# Mutating a nanobody against methylated-DNA–protein-cysteine methyltransferase

The target is a bacterial methylated-DNA–protein-cysteine methyltransferase: MENRTSLTPLCTYLPTPCGLLQICASNDAIIAITFVEHQDTAATSNALLKQAKQQLKEYFDHEREVFDLPLAPIGTDFQKNVWQQLRAIPYGVTCSYGDIAKQLNNPNAVRAVGSANGKNPISIIVPCHRVIGANGTLTGYAGGLTRKVTLLRLENPQFSVPPAKIS

The starting nanobody, numbered sequentially along its chain, is: EVQLVESGGGVVQPGGSLRLSCAASGFTLSDTPNYWYRQAAGIERELIAAIRRRGSLYYVDSVKGRFTISRDNSENTMYLQMNSLRAEDTGLYYCATLQELRRGLYQIYWGQGTLVTVSS

In silico complex, binder last:
């Protein structure tokens, strides 16, 4: 790779059953995983990006439930705290925004948690798709609600969504 | 009320072994998925082992082959047998369980943690 000392992230792409992922990393950590319509830049590679692609392939093949990758998402301290709490939610499990707010010792911050959840820059590995409304309703997901349902059903085939909230 | 109490942590040399216990009360361990998490200083809590919803076991790569999760239903207690310990295994170890609030929505309950220190 030509840019050996760069702080500019390197990006690669991974086709998945949910669409095309763009995976971006610094030298030391994954910084973004985003669903994209097209590959708009030349794909690059390093050891970390190869590791991320492999672990994501394993996840979609039902072979991996926990990711072992260094992450450095960019955001406010509050956003980072929310994203950190999301990582504790096990594969195939869904929790409420209120539960996340309680874990942060800030039970009145439910709407702010929802906003931070929707601004998650590292799809799947930071599992914002695992957070739903207290009554079982689905709300915002950066990759769209169809992708949220797909990921939840991938992790738990018995996951059920009320019809009024998906259409 | 749901409670989890971890015990068995301590100081051990590299290559050594420890057995952690997680005593549960207020619910039956075999009715829910159960987990062990680890938190090293300055980093986030990470899942390391699980008894899944259908009873199968899961281990993260870093502990696979060295750690064994098990459950004694007569004592309502879960265990983590840790062998071939390394310095990077140092941390606070938590057990966790799920309680279903309503269909498809869960709350995670945590123990207080037990400290494992691997040092020479």
């Amino acid at each position: 790779m030509e840019n050996r000392t760069s702080l500019t992230p390197l990006c690669t792409y991974l086709p998945t059953p949910c669409g095309l992922l763009q995976i971006c990393a610094s030298n030391d950590a994954i910084i973004a995983i985003t669903f994209v319509e097209h590959q708009d830049t030349a794909a690059t590679s390093n050891a970390l990006l190869k590791q991320a692609k492999q672990q994501l392939k394993e996840y979609f093949d039902h072979e991996r439930e926990v990711f072992d990758l260094p992450l450095a998402p960019i955001g406010t301290d509050f956003q980072k705290n929310v994203w950190q709490q999301l990582r504790a939610i096990p594969y195939g499990v869904t929790c409420s925004y209120g539960d996340i707010a309680k874990q942060l010792n800030n039970p009145n911050a439910v709407r702010a948690v929802g906003s931070a959840n929707g601004k998650n820059p590292i799809s799947i590995i930071v599992p914002c798709h695992r957070v739903i409304g207290a009554n079982g309703t689905l709300t915002g997901y950066a990759g769209g609600l169809t992708r949220k349902v797909t990921l939840l059903r991938l992790e738990n085939p018995q996951f059920s969504v009320p019809p009024a909230k998906i259409s | 009320e749901v409670q989890l109490v971890e015990s068995g942590g301590g100081v051990v040399q590299p290559g050594g072994s420890l057995r952690l216990s997680c005593a549960a009360s207020g619910f039956t361990l075999s009715d829910t998925p159960n987990y062990w998490y680890r938190q090293a200083a300055g980093i986030e809590r990470e899942l390391i082992a699980a008894i899944r919803r259908r009873g199968s076991l899961y281990y993260v790569d870093s502990v696979k082959g060295r750690f064994t999760i098990s459950r004694d239903n007569s004592e309502n207690t879960m265990y983590l047998q840790m062998n071939s310990l390394r310095a990077e295994d140092t941390g606070l170890y938590y057990c966790a369980t799920l309680q279903e609030l309503r269909r498809g929505l869960y709350q995670i309950y945590w123990g207080q943690g037990t400290l494992v220190t691997v040092s020479s």

Every structure described here, and every gain, loss or tie in binding, is computed rather than measured.

## 1. G104F

On this prediction, G104F would make binding much weaker than in the starting design, our first incumbent. G104, in the binder's CDR3 loop, hydrogen-bonds through its backbone to target T94. The variant has no reliably modelled binding position, so we can only infer that the loop needs glycine's small size or unusual backbone angles.

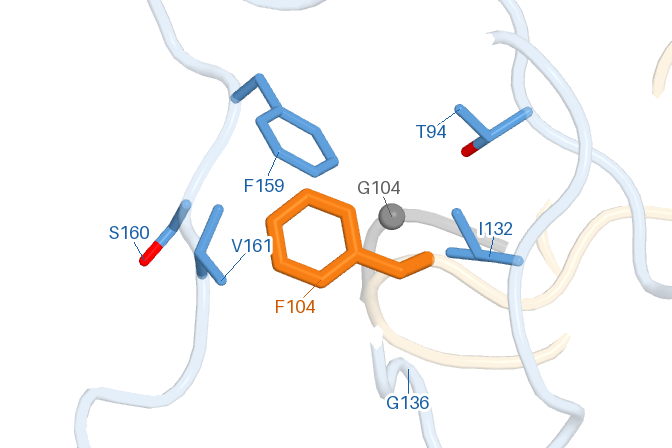
G104F laid onto the earlier design's pose, with the old residue gray, the new one orange, and target residues including T94, I132 and F159 blue. These views use one predicted model apiece and draw its polar contacts as dashes; only those that persist from model to model count as bonds in the text.

## 2. L105H

Swap in L105H and the nanobody is predicted to bind far more weakly. This CDR3 leucine rests against target C95, S96, I132 and A134, whereas the histidine variant cannot be placed with confidence. A polar ring may suit this largely nonpolar patch poorly.

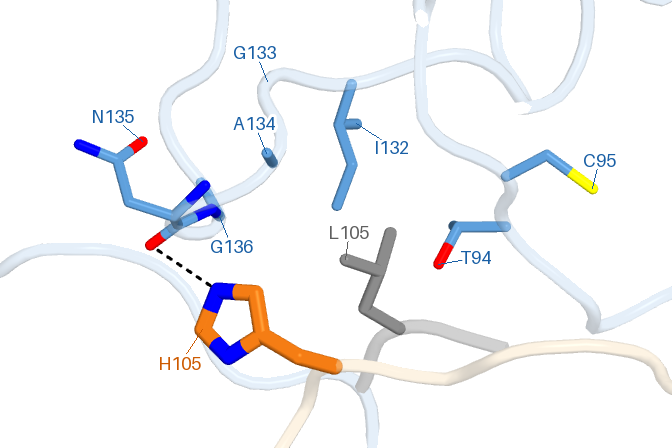
L105H beside target C95, I132 and A134.

## 3. L101R

L101R in the binder's CDR3 strengthens predicted binding. Leucine only grazes target D99, and arginine holds no consistent contact in this model. A positive charge near the acidic D99 is a plausible reason for the gain. This design becomes the incumbent.

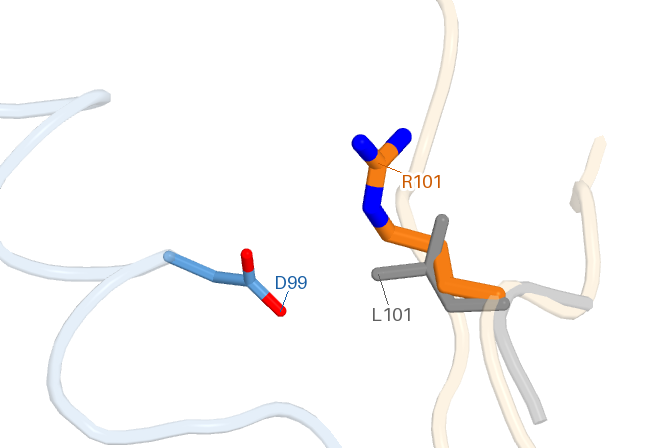
L101R with target D99.

## 4. R103G

The R103G variant is expected to lose a great deal of affinity. In CDR3, a hydrogen bond to target S160 gives way to glancing contact with target N135 and G136, and binder E44 leaves target Q84. Lost contacts need not be the cause, since glycine may also make the loop too flexible.

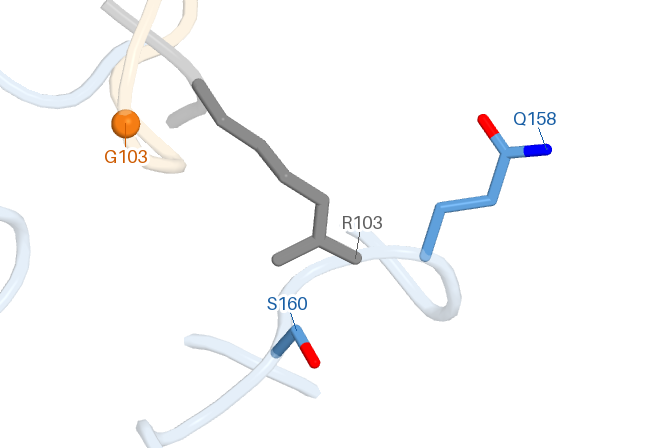
R103G near target Q158 and S160.

## 5. L98A

As modelled, L98A would make binding much stronger. Both side chains touch target V93 from the base of CDR3, and binder R102 gains a hydrogen bond to the backbone of target N135. Perhaps the smaller alanine relieves crowding and lets the loop settle. The new incumbent carries both L98A and L101R.

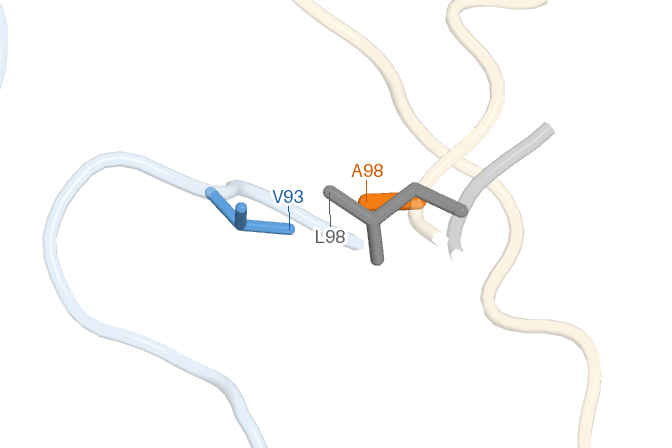
L98A with target V93.

## 6. Y106R

Put in Y106R and the design ends up a much weaker binder in the prediction. Arginine keeps this CDR3 tyrosine's contact with target V93 and its backbone pairing with T94, adding hydrogen bonds to target T94 and N156. However, the binder shifts: its Y58 loses contact with target R64 and E65, and its D61 approaches the similarly negative target D68. These distant costs seem to outweigh the local gains.

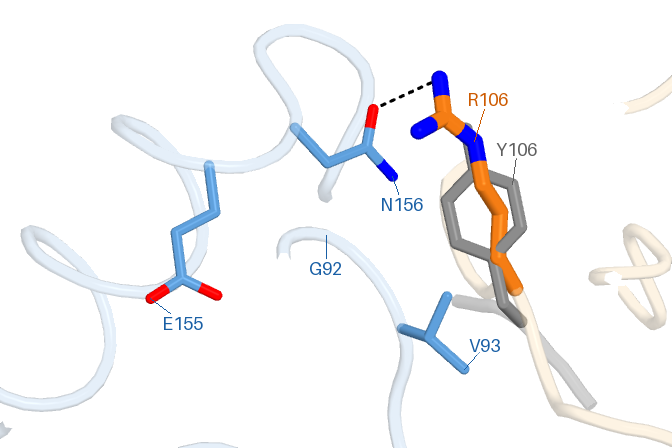
Y106R near target V93 and N156, with the old binder laid onto the new pose.

## 7. Y35W

Y35W in the binder's CDR1 sharply weakens computed binding. Tryptophan retains tyrosine's contact with target P90 and also reaches V93. Meanwhile, binder Y37 stops packing against target A88, and binder R102 loses its hydrogen bond to target N135. The larger ring may nudge the surrounding interface out of place.

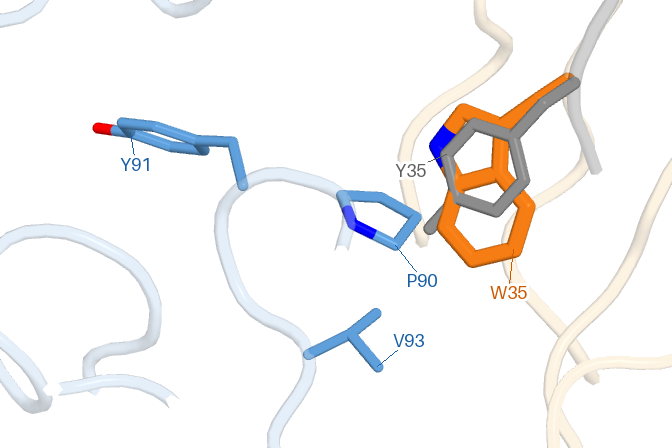
Y35W beside target P90, Y91 and V93.

## 8. Y106F

The Y106F variant is predicted to keep roughly the affinity of the incumbent. Phenylalanine preserves both the packing against target V93 and the backbone hydrogen bond with target T94, suggesting that tyrosine's hydroxyl contributes little. A tie leaves the incumbent in place.

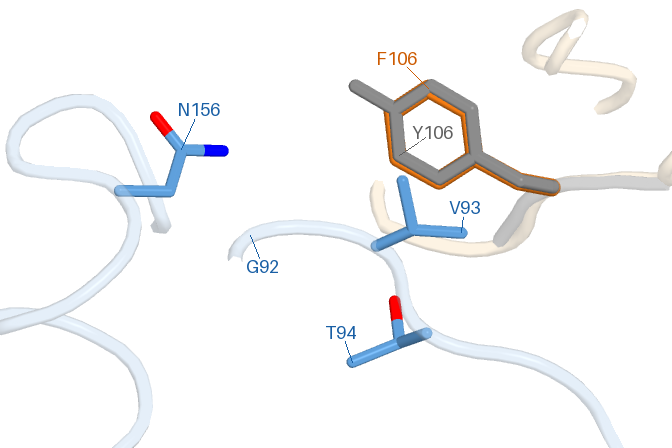
Y106F with target G92, V93, T94 and N156.

## 9. R103P

By this estimate, R103P would make little difference to binding, and it is not kept. Proline gives up the hydrogen bond to target S160 and finds no lasting replacement, so that bond looks dispensable. Tolerance of rigid proline supports the idea that glycine's problem is flexibility.

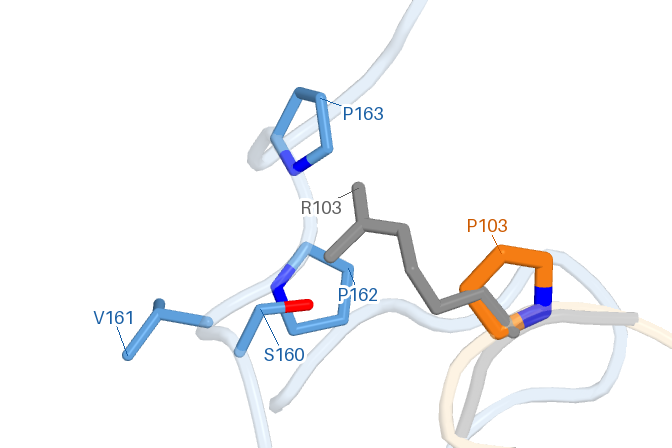
R103P alongside target S160, V161, P162 and P163.

## 10. Y58H

Swap in Y58H and predicted binding falls steeply. This CDR2 tyrosine lies across target R64, E65 and V66, hydrogen-bonding to the backbone of the latter two. Histidine touches and bonds only to E65, and binder R102 loses its hydrogen bond to target N135. The smaller ring apparently cannot span the same stretch.

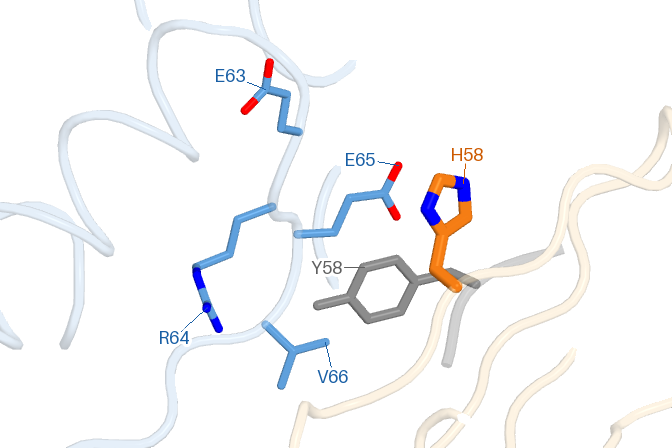
Y58H beside target R64, E65 and V66.

## 11. L105M

L105M in the binder greatly weakens modelled binding. Methionine meets the same target residues as leucine (C95, S96, I132 and A134), so those contacts do not explain the drop. Binder R102 loses its packing against target N135, and binder R103 its bond to target S160, perhaps signs that the longer, unbranched side chain disturbs the loop.

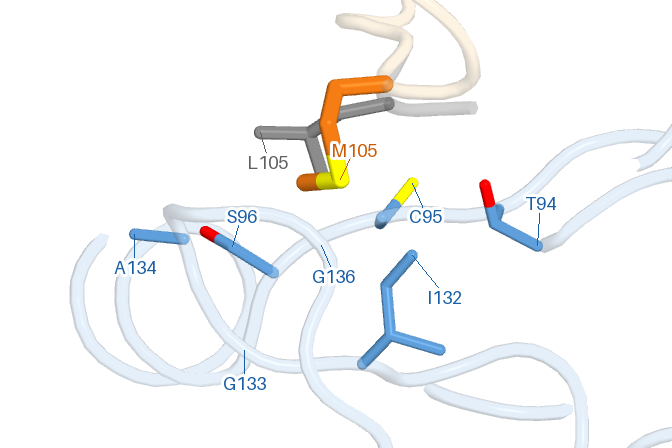
L105M with target C95, S96, I132 and A134.

## 12. Y106W

The Y106W variant is expected to lose affinity. Tryptophan keeps the contact with target V93 and the backbone bond with target T94, and now packs against T94 too, while binder R103 loses its bond to target S160. Given phenylalanine's tie, the double ring may simply be too bulky.

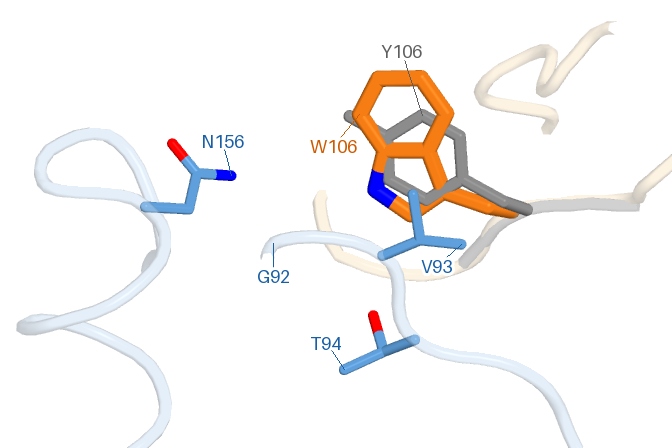
Y106W near target V93, T94 and N156.

## 13. R102S

On this prediction, R102S would leave binding about the same. Serine gives up the CDR3 arginine's packing and hydrogen bond with target N135, while binder R101 gains a hydrogen bond to target S96. Either the old contacts matter little or the new one compensates. The incumbent stays.

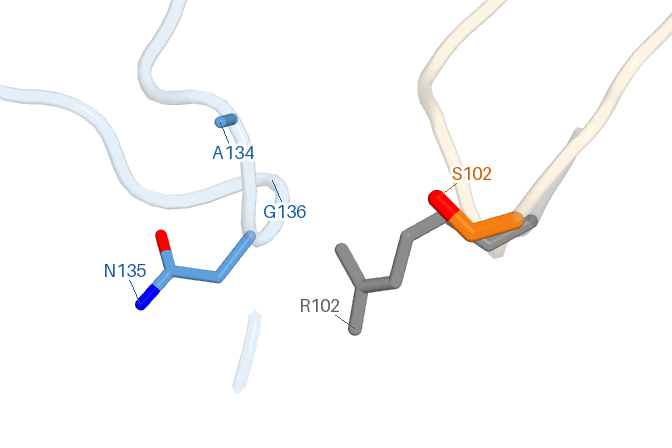
R102S beside target A134, N135 and G136.

## 14. L105S

Introduce L105S and the nanobody is predicted to be a weaker binder. Leucine's packing is reduced to light brushes with target T94, I132 and A134, probably leaving the patch underfilled. The penalty is milder than for histidine or methionine, perhaps because a small side chain is easier to accommodate than an ill-fitting one.

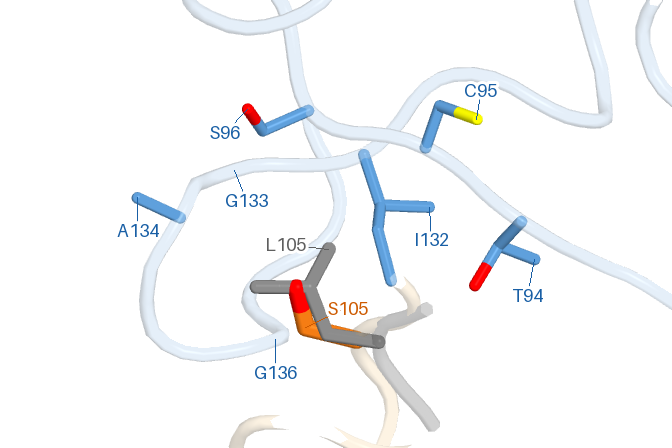
L105S with target T94, C95, I132 and A134.

## 15. Y58Q

Y58Q in the binder weakens predicted binding by a wide margin. Glutamine touches only target V66 and makes none of tyrosine's hydrogen bonds, while binder D61 comes against target D68. As with histidine, a polar group seems insufficient without tyrosine's reach and broad ring.

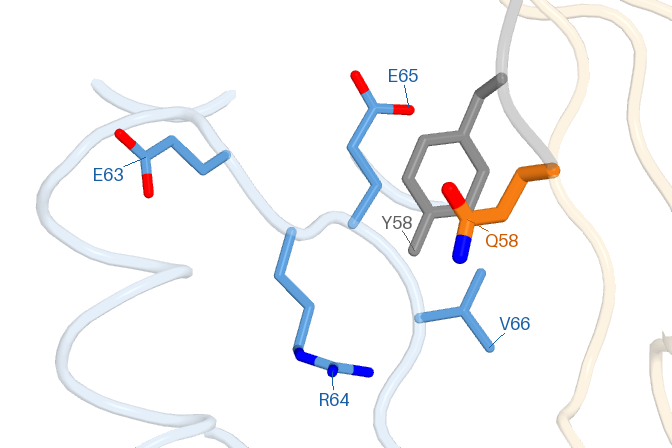
Y58Q alongside target R64, E65 and V66.

## 16. R52N

The R52N variant suffers a large loss of computed affinity. R52, in CDR2, forms a salt bridge with target E65, which a short, neutral asparagine cannot reproduce. That is the likely cause, although the variant's placement is too uncertain to read its contacts.

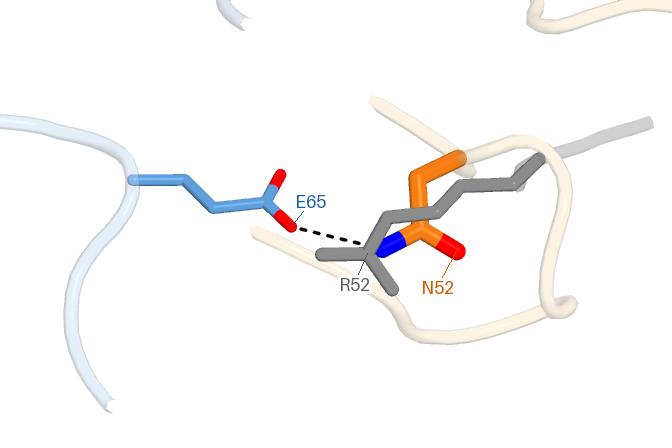
R52N with target E65.

## 17. R103L

As modelled, R103L would leave binding essentially unchanged, so the incumbent stands. Leucine trades the hydrogen bond to target S160 for packing against target N135, which binder R102 no longer contacts. Of the residues tried at 103, only glycine is costly, again pointing toward backbone behavior.

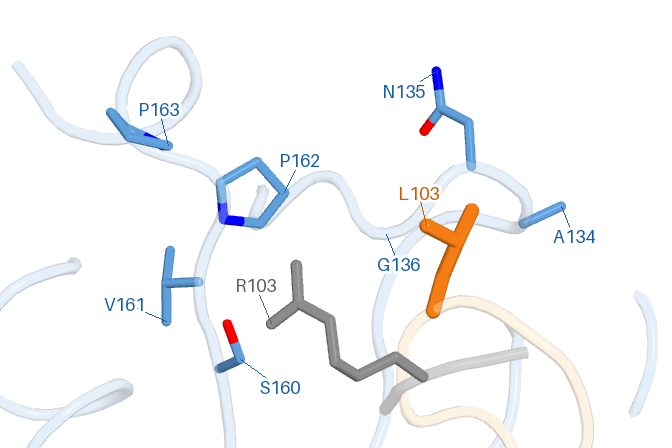
R103L near target N135, G136 and S160.

## 18. L105F

Swap in L105F and expected binding ends up far weaker. Phenylalanine still meets target S96, I132 and A134 but loses C95, and binder R102 no longer packs against target N135. Being hydrophobic appears not to be enough here without leucine's branched shape.

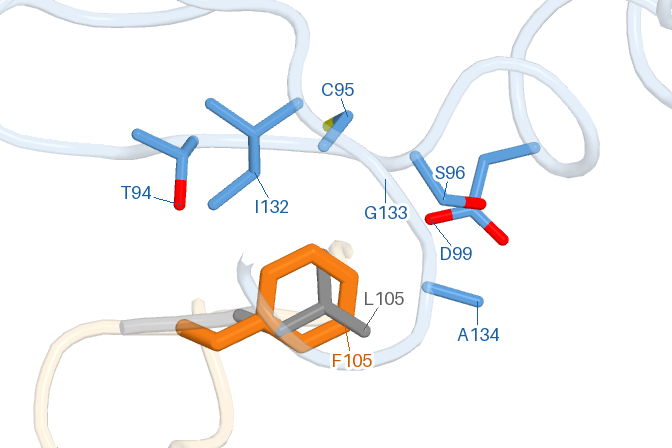
L105F beside target C95, S96, I132 and A134.

## What this target wants from a binder

The best design overall is design 5, which combines L98A and L101R and is predicted to bind far more strongly than the start: EVQLVESGGGVVQPGGSLRLSCAASGFTLSDTPNYWYRQAAGIERELIAAIRRRGSLYYVDSVKGRFTISRDNSENTMYLQMNSLRAEDTGLYYCATAQERRRGLYQIYWGQGTLVTVSS

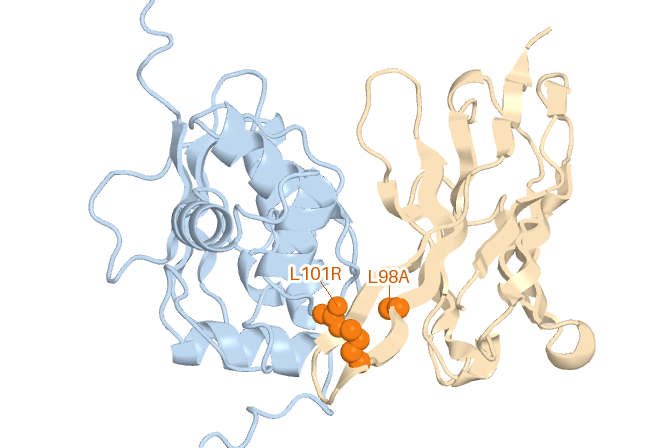
The final complex, with the target pale blue, the binder pale orange, and the side chains changed by L98A and L101R as orange spheres.

The predictions favor a closely fitted CDR3 along target V93 to S96. On the binder, that means glycine at 104, leucine at 105, and tyrosine or phenylalanine at 106, with the backbone hydrogen-bonding to target T94. Small alanine is preferred to leucine at 98. Arginine is preferred at 101, where the confidently modelled final complex shows a salt bridge to target D99.

The target's R64 to V66 loop provides another anchor, favoring tyrosine at binder position 58 and a positive arginine at 52. Binder L47 and V60 also cover target V66, and binder D61 pairs with target R64, though no mutation tests these three.

Binder positions 102 and 103 are more forgiving, accepting serine at the first and proline or leucine at the second. The predictions argue against glycine at 103, phenylalanine at 104, tryptophan at 35 or 106, arginine at 106, and every replacement tried for R52, Y58 and L105.